Client: How does a minibinder grip a site where acidic side chains and lysines lie among exposed hydrophobic groups? The target is reactive intermediate/imine deaminase.

Target sequence: MKKVVHTKNAPNPVGPYNQAIISGNFVFTAGQIALHPESGELEDNDIKKQTERVIKNIEAVLLAAGSDLAQVIKTTVFLKNMSDFSSMNEVYGKYFTIDPPARSAVEVSRLPKDVLVEIECIAVLKK

Starting binder: SEEEEVKKILLKTIKIEFKAKGEDVDVAKYFLRNFVNYVGEEGTKENLDSLLKELKKQIDKSFQ

Modelled complex:
């Protein structure tokens, strides 16, 4: 009933979770932070660079699941500082352009590895 | 293939428009993917002019 998604093109899980789970026609991703897939190194402490790295990590997971960014129906954006919203949104809007997904964006006290942004998403499988 | 040739034309058009607007051309492929999903059909020589017209509308809308 549920199917595990794994790819080397996104950061390896650092705990008891999978990069994504498929159930029915839906893909549920883990939250992604700005780690580089192969090196495991954290992206520079810059909201625009981190947002882009996060979206590329999500894309890699979705591709491995048989989906892609155009099939995303919901995103949740976790920000360390809400003051970064406009800069995050500038990068986000380059990837989610036409018919963008539903979105929640919230400020949190702290994120893993003290990153500036984390994003998770729900997508549908490609036909 | 014809579909690949049409996508190349669409991508080239997006890159030209992004450059003219001062936008990052490296993300043009994501705009194309979103556009293809939006129109819901494969490109052909027969519908190319219609696709280009709609593409320009969506580019302009996205950068208002």
């Amino acid at each position: 009933m549920k199917k595990v998604v794994h790819t080397k093109n996104a950061p390896n899980p650092v705990g008891p979770y999978n990069q994504a789970i498929i159930s029915g026609n839906f893909v549920f991703t883990a939250g992604q932070i700005a780690l580089h897939p192969e090196s495991g190194e954290l992206e520079d402490n810059d909201i625009k660079k981190q947002t882009e790295r996060v979206i590329k990590n999500i894309e890699a997971v979705l591709l491995a699941a048989g989906s892609d960014l155009a099939q995303v129906i919901k995103t949740t954006v976790f920000l360390k500082n809400m003051s970064d919203f406009s800069s995050m949104n500038e990068v986000y809007g380059k990837y989610f352009t036409i018919d963008p997904p539903a979105r929640s964006a919230v400020e949190v006290s702290r994120l893993p590895k003290d990153v500036l942004v984390e994003i998770e998403c729900i997508a549908v499988l490609k036909k | 293939s014809e579909e690949e040739e049409v996508k190349k034309i669409l991508l080239k058009t997006i890159k030209i428009e992004f450059k003219a607007k001062g936008e990052d051309v490296d993300v043009a492929k994501y705009f194309l993917r979103n556009f293809v999903n939006y129109v819901g059909e494969e490109g052909t020589k027969e519908n190319l002019d219609s696709l280009l017209k709609e593409l320009k509308k969506q580019i302009d809308k996205s950068f208002q």

Consultant: It has to cover the nonpolar surface while accommodating the charges, and this binder approaches mainly through its second helix. All structures here, and all verdicts on binding, are computed rather than measured.

Client: The first round changes binder arginine 33 to glutamine. On helix 2, the arginine forms a salt bridge with target Glu59 and rests against Asp68. What happens?

Consultant: The modelled interaction gets stronger, and this becomes the template, the best design so far and the base for subsequent substitutions. Gln33 still meets target Asp68 and now touches Ala70, hydrogen bonding to its backbone. A neutral amide may suit this spot better than a long, charged chain.

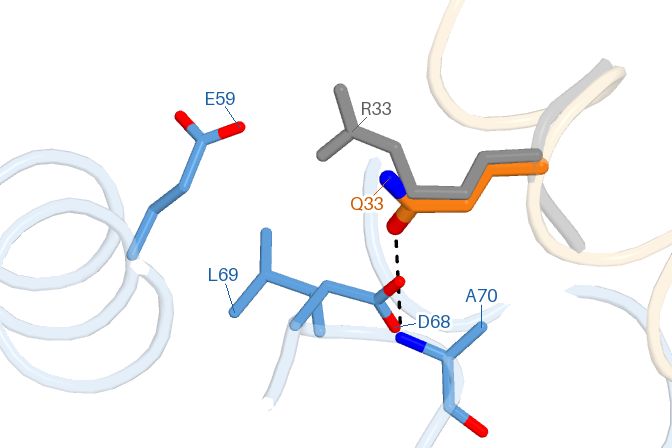
Arginine 33 to glutamine near target Glu59, Asp68 and Ala70, with the old side chain gray, the new one orange and target residues blue. Only one of the repeated predictions is pictured each time, with dashes for its possible hydrogen bonds; some don't hold up in repeat predictions, and the text doesn't count them.

Client: What about phenylalanine 31 to leucine? That helix 2 ring lies against target Thr97 and Ile98.

Consultant: Predicted binding is far weaker, so the template stands. No reliable bound arrangement emerges, but leucine plausibly lacks the broad, flat face needed here.

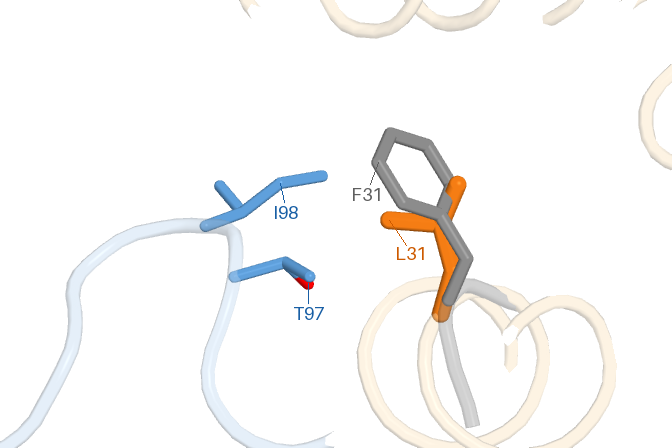
Phenylalanine 31 to leucine, overlaid on the template's pose beside target Thr97 and Ile98.

Client: Next come valine 27 to isoleucine and glutamine 33 to arginine together. Val27, on helix 2, touches target Lys94 and Tyr95, while Gln33 meets target Asp68 and Ala70.

Consultant: The pair greatly weakens the modelled interaction and is dropped. The binder's placement is uncertain. Undoing the earlier gain may contribute, but the two effects cannot be separated.

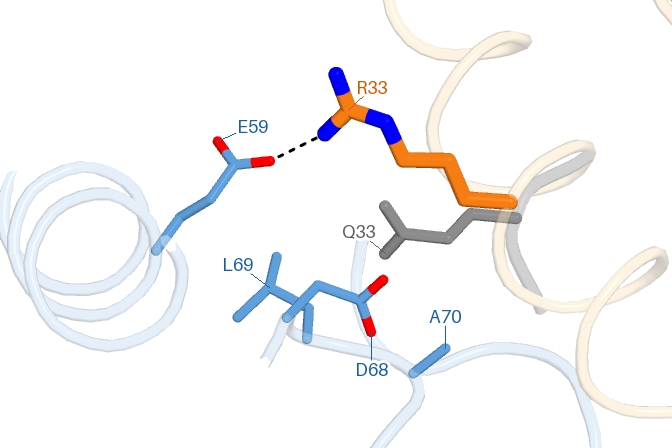
Glutamine 33 to arginine near target Glu59, Asp68 and Ala70.

Client: And glutamine 33 to alanine, at that same contact with target Asp68 and Ala70?

Consultant: The modelled interaction gets much weaker. Ala33 only grazes target Ala70, although binder Asn34 picks up target Ile98. A methyl group probably offers too little reach and polarity, so glutamine stays.

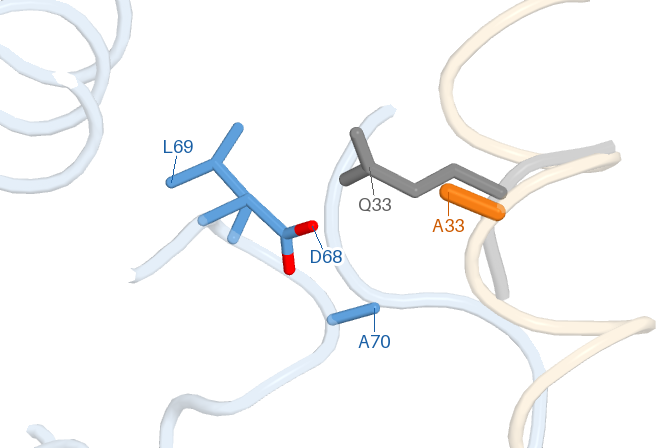
Glutamine 33 to alanine near target Asp68, Leu69 and Ala70.

Client: Binder Phe35, on helix 2, leans on target Ile98. How does phenylalanine 35 to methionine fare?

Consultant: Computed binding falls sharply, and Phe35 remains. There is no trustworthy pose to inspect, though a flexible chain may be a poor substitute for a rigid ring.

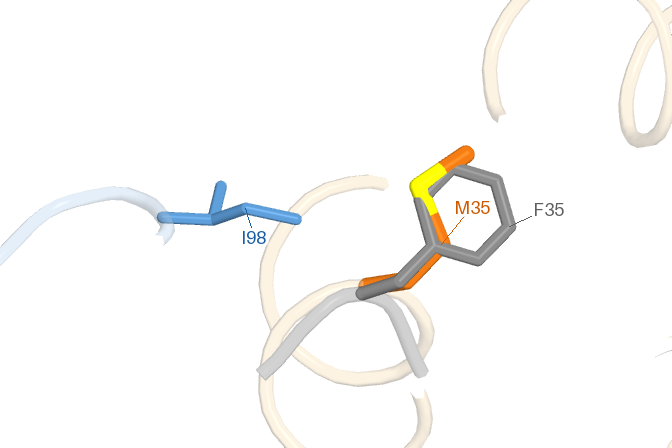
Phenylalanine 35 to methionine beside target Ile98.

Client: What does valine 27 to tyrosine do, where the valine touches target Lys94 and Tyr95?

Consultant: It strengthens the modelled interaction and joins the template. Tyr27 keeps both contacts and extends to target Glu52, packing against it and forming a hydrogen bond. Binder Glu23 also gains a salt bridge to target Lys94. The long ring with its polar tip seems to suit this mixed surface.

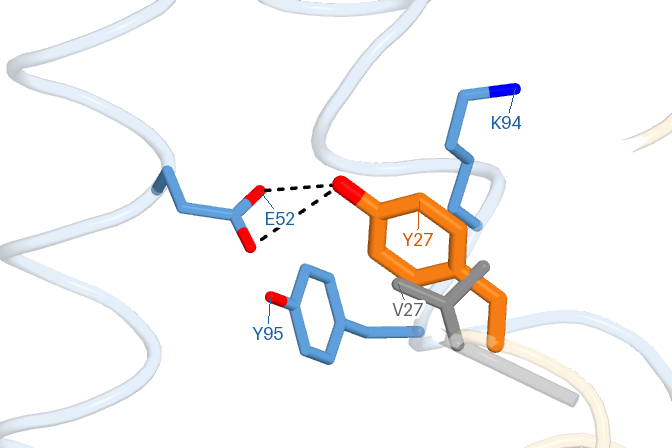
Valine 27 to tyrosine among target Glu52, Lys94 and Tyr95.

Client: Then comes glutamate 23 to isoleucine, at the binder loop position now paired with target Lys94.

Consultant: Predicted binding gets stronger, and Ile23 is carried forward. It lies against target Lys94, while binder Asn34 gains contact with target Ile98, and binder Phe63 with target Thr97. Covering lysine's hydrocarbon stem may be worth more than an exposed salt bridge, for which water competes.

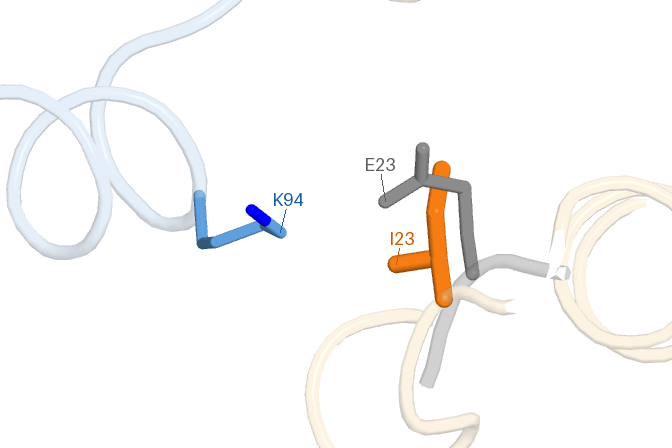
Glutamate 23 to isoleucine beside target Lys94.

Client: How about tyrosine 27 to asparagine? The ring spans target Glu52, Lys94 and Tyr95.

Consultant: A much weaker modelled interaction results, so tyrosine stays. Asn27 reaches only target Lys94, and the packing just gained by binder Ile23, Asn34 and Phe63 disappears. Polarity apparently cannot replace the ring's size.

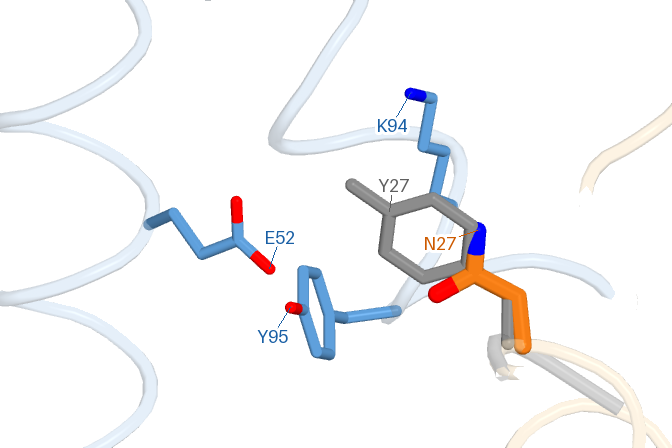
Tyrosine 27 to asparagine near target Glu52, Lys94 and Tyr95.

Client: This round combines tyrosine 38 to arginine with threonine 44 to leucine. Tyr38, on helix 2, touches target Ile98; binder Thr44, on helix 3, has no consistent target contact.

Consultant: Together they make the modelled interaction stronger, and both enter the template. Arg38 retains target Ile98 and adds a salt bridge to Asp99, while binder Leu44 makes no lasting contact. The charge pair is a plausible cause, but neither substitution is assessed alone.

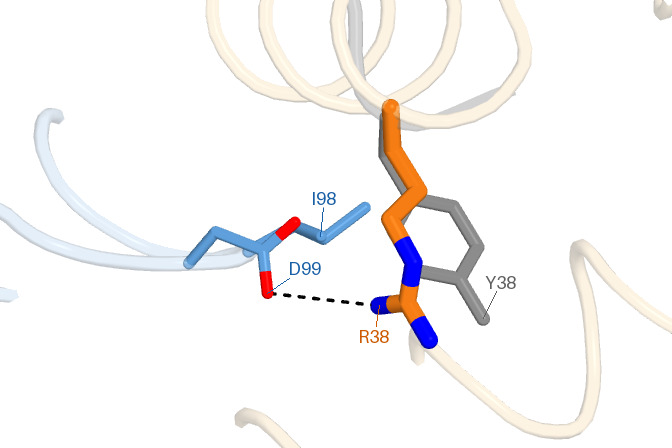
Tyrosine 38 to arginine beside target Ile98 and Asp99.

Client: What of phenylalanine 31 to isoleucine, over target Thr97 and Ile98?

Consultant: Binding is predicted to be far weaker, and the template is unchanged. The binder has no convincing placement. As with leucine, a branched aliphatic group seems unable to stand in for the ring.

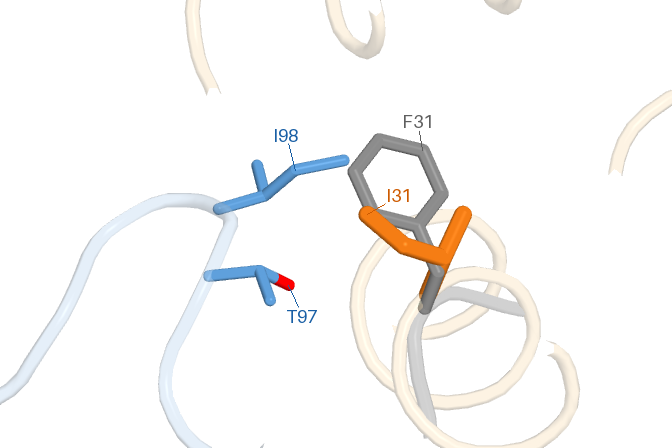
Phenylalanine 31 to isoleucine beside target Thr97 and Ile98.

Client: On helix 4, binder Gln58 also touches target Ile98. Does glutamine 58 to leucine matter?

Consultant: The modelled interaction is essentially unchanged, so Gln58 stays. Leucine makes the same contact, suggesting that this packing does not depend on the amide.

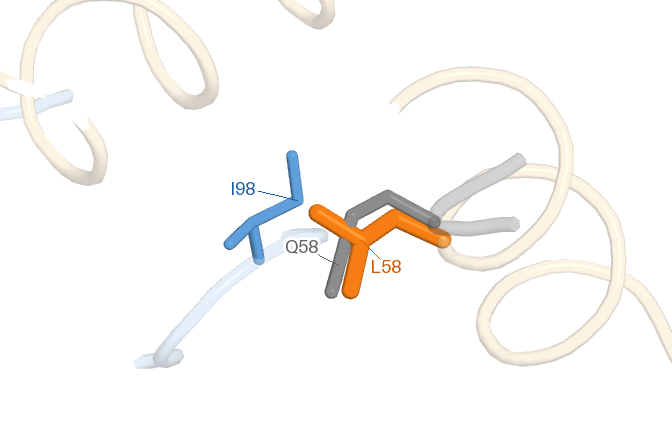
Glutamine 58 to leucine beside target Ile98.

Client: Next is tyrosine 30 to arginine. This helix 2 tyrosine hydrogen bonds to target Glu59 and nestles against Glu59, Leu69 and Tyr95.

Consultant: That weakens computed binding greatly and is not kept. Arg30 forms a salt bridge with target Glu59 and still touches Tyr95, but loses Leu69; binder Ile23 also leaves target Lys94. The added charge pair probably cannot repay the lost ring packing.

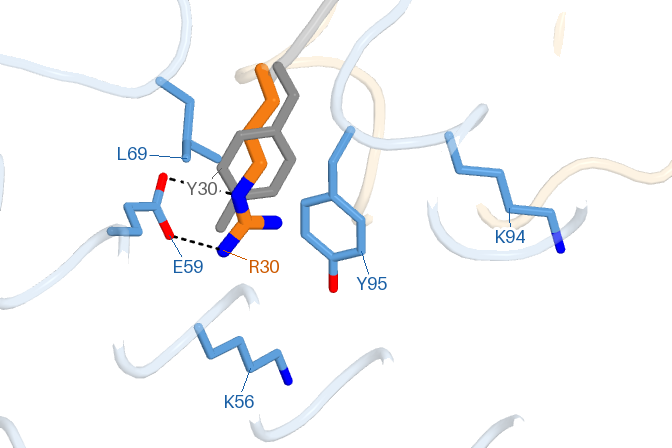
Tyrosine 30 to arginine near target Glu59, Leu69 and Tyr95.

Client: And phenylalanine 35 to aspartate with arginine 38 to lysine? Both existing residues touch target Ile98, and the arginine pairs with target Asp99.

Consultant: The modelled interaction becomes far weaker, and neither is adopted. No dependable pose is available. Putting a carboxylate by a hydrophobic residue and another acid could be costly, though the lysine may share the blame.

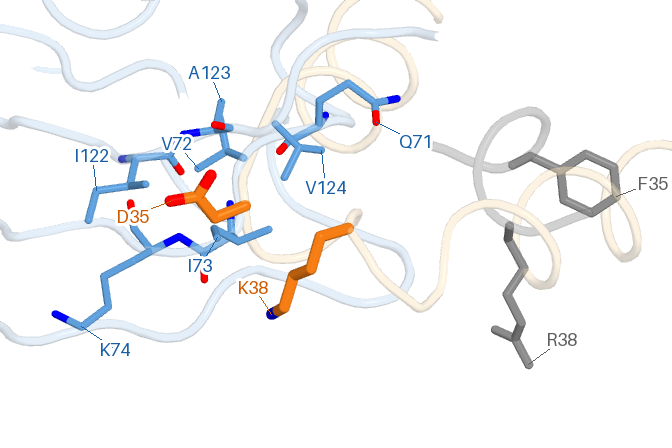
Phenylalanine 35 to aspartate and arginine 38 to lysine, overlaid on the template's pose, with target Gln71 to Lys74 and Ile122 to Val124.

Client: What about glutamine 33 to asparagine? In the current template, the glutamine rests only on target Asp68.

Consultant: Predicted binding holds about level, and the template keeps glutamine. Asn33 just brushes target Ala70, and binder Asn37 loses its packing there. Either amide seems acceptable, although the contacts do not explain why asparagine is tolerated and alanine is not.

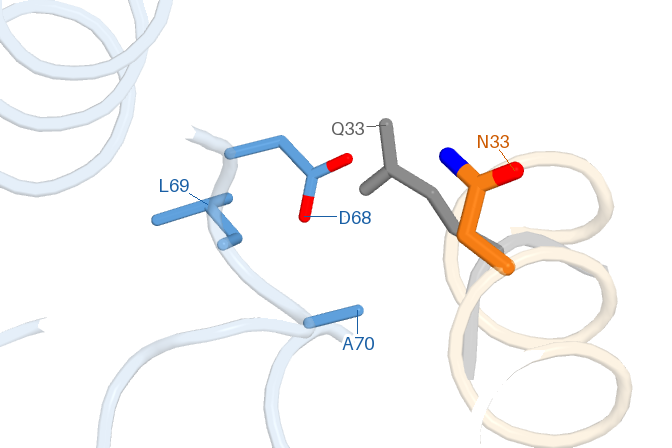
Glutamine 33 to asparagine near target Asp68, Leu69 and Ala70.

Client: How does tyrosine 27 to isoleucine fare at the contact with target Glu52, Lys94 and Tyr95?

Consultant: It leaves the modelled interaction much weaker and is set aside. Ile27 keeps target Lys94 and Tyr95 but misses Glu52. Binder Ile23 loses its contact, and binder Asn37 its hydrogen bond to the target's Ala70 backbone. Like valine, isoleucine presumably lacks the reach and polar tip to span this patch.

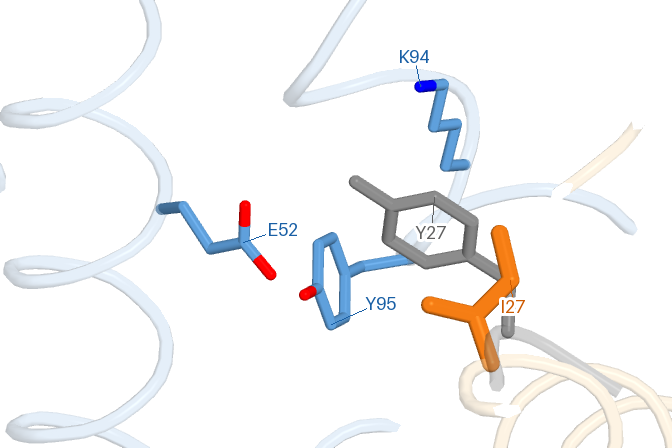
Tyrosine 27 to isoleucine near target Glu52, Lys94 and Tyr95.

Client: Binder Asn34, on helix 2, hydrogen bonds to target Thr97 and the Tyr95 backbone, and touches Ile98. What follows from asparagine 34 to isoleucine?

Consultant: The modelled interaction gets weaker, so Asn34 remains. Ile34 contacts target Ala70 and Ile98 but makes neither hydrogen bond, and binder Asn37 loses its bond to target Ala70. Nonpolar packing appears to be incomplete compensation.

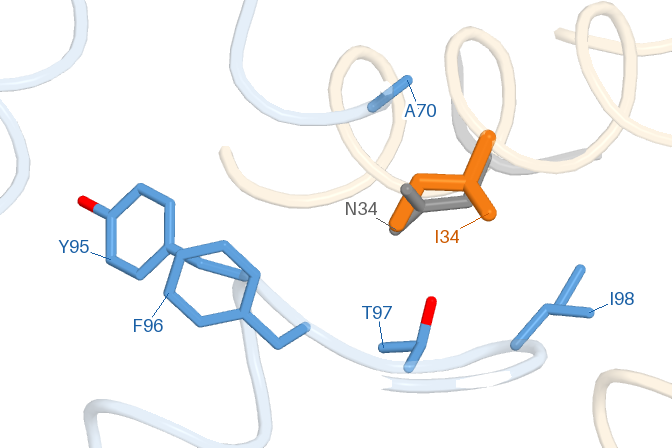
Asparagine 34 to isoleucine among target Ala70, Tyr95, Thr97 and Ile98.

Client: Suppose tyrosine 27 to isoleucine accompanies asparagine 34 to serine. The existing residues supply hydrogen bonds to target Glu52, Tyr95 and Thr97.

Consultant: Expected binding drops steeply, and the template stands. Those bonds vanish, leaving Ile27 against target Lys94 and Tyr95, and Ser34 against target Ile98. Binder Ile23 and Asn37 also lose target Lys94 and Ala70, respectively. Ile27 alone is already very damaging, so serine's share is unclear.

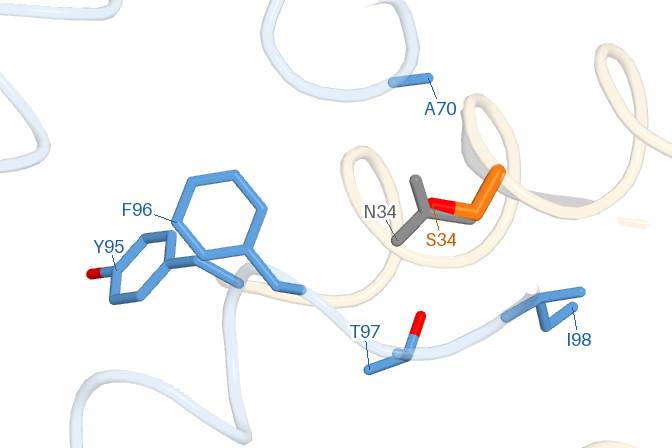
Asparagine 34 to serine among target Ala70, Tyr95, Thr97 and Ile98.

Client: And serine 62 to alanine? This helix 4 serine only skims target Thr97 and Ile98.

Consultant: There is no appreciable change in the modelled interaction, and serine is retained. Ala62 grazes target Thr97, so the hydroxyl probably contributes little.

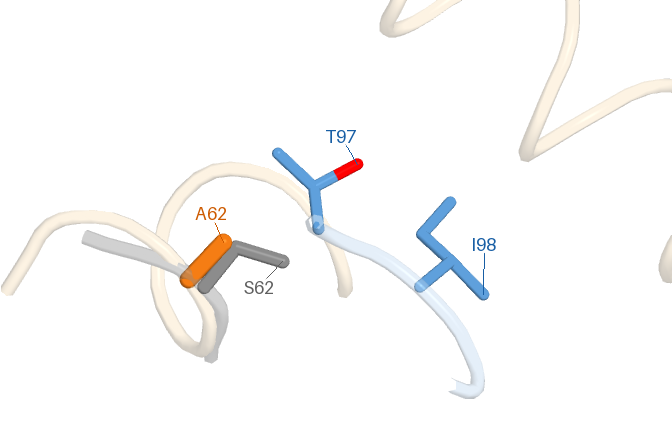
Serine 62 to alanine near target Thr97 and Ile98.

Client: What happens with phenylalanine 31 to arginine, where the ring covers target Thr97 and Ile98?

Consultant: Far weaker binding is predicted, and Phe31 stays. The binder cannot be placed with confidence. Alongside leucine and isoleucine, this suggests a need for aromatic shape that neither length nor hydrophobicity alone supplies.

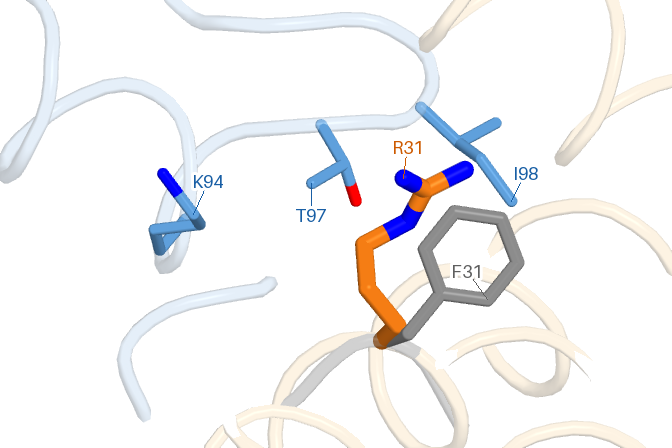
Phenylalanine 31 to arginine, overlaid on the template's pose near target Lys94, Thr97 and Ile98.

Client: Which design comes out best overall?

Consultant: The template carrying Ile23, Tyr27, Gln33, Arg38 and Leu44. Its modelled interaction is far stronger than the starting binder's, and its interface is predicted with confidence.

Final binder: SEEEEVKKILLKTIKIEFKAKGIDVDYAKYFLQNFVNRVGEEGLKENLDSLLKELKKQIDKSFQ

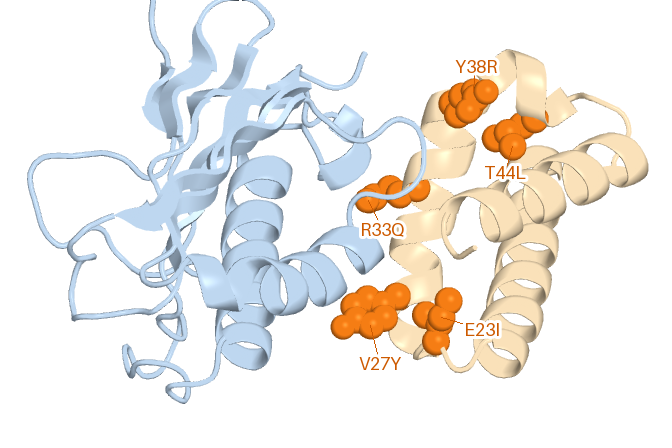
The final complex, with the target pale blue, the binder pale orange and side chains that differ from the start as orange spheres.

Client: So what does this target want from a binder?

Consultant: The predictions favor a helix rich in aromatic side chains. Tyrosines at binder positions 27 and 30 pack against target Tyr95 while hydrogen bonding to target Glu52 and Glu59. Phenylalanines at 31 and 35 cover the target loop around Ile98.

Among those rings, they favor neutral amides: glutamine or asparagine at 33, and asparagine at 34. Binder Asn37 bonds to target Ala70 and Gln71, though it is never varied. At the edges, they favor isoleucine at 23 against target Lys94, and arginine at 38 near target Asp99, the latter judged only alongside binder Leu44. Positions 58 and 62 tolerate the substitutions tried.

To preserve predicted binding, avoid trading those four rings for nonaromatic side chains, trimming position 33 to alanine or removing the hydrogen bonds at 34. Nor does every target charge need an opposite partner: at binder positions 23, 30 and 33, the predictions prefer a well-fitting neutral residue to a salt bridge.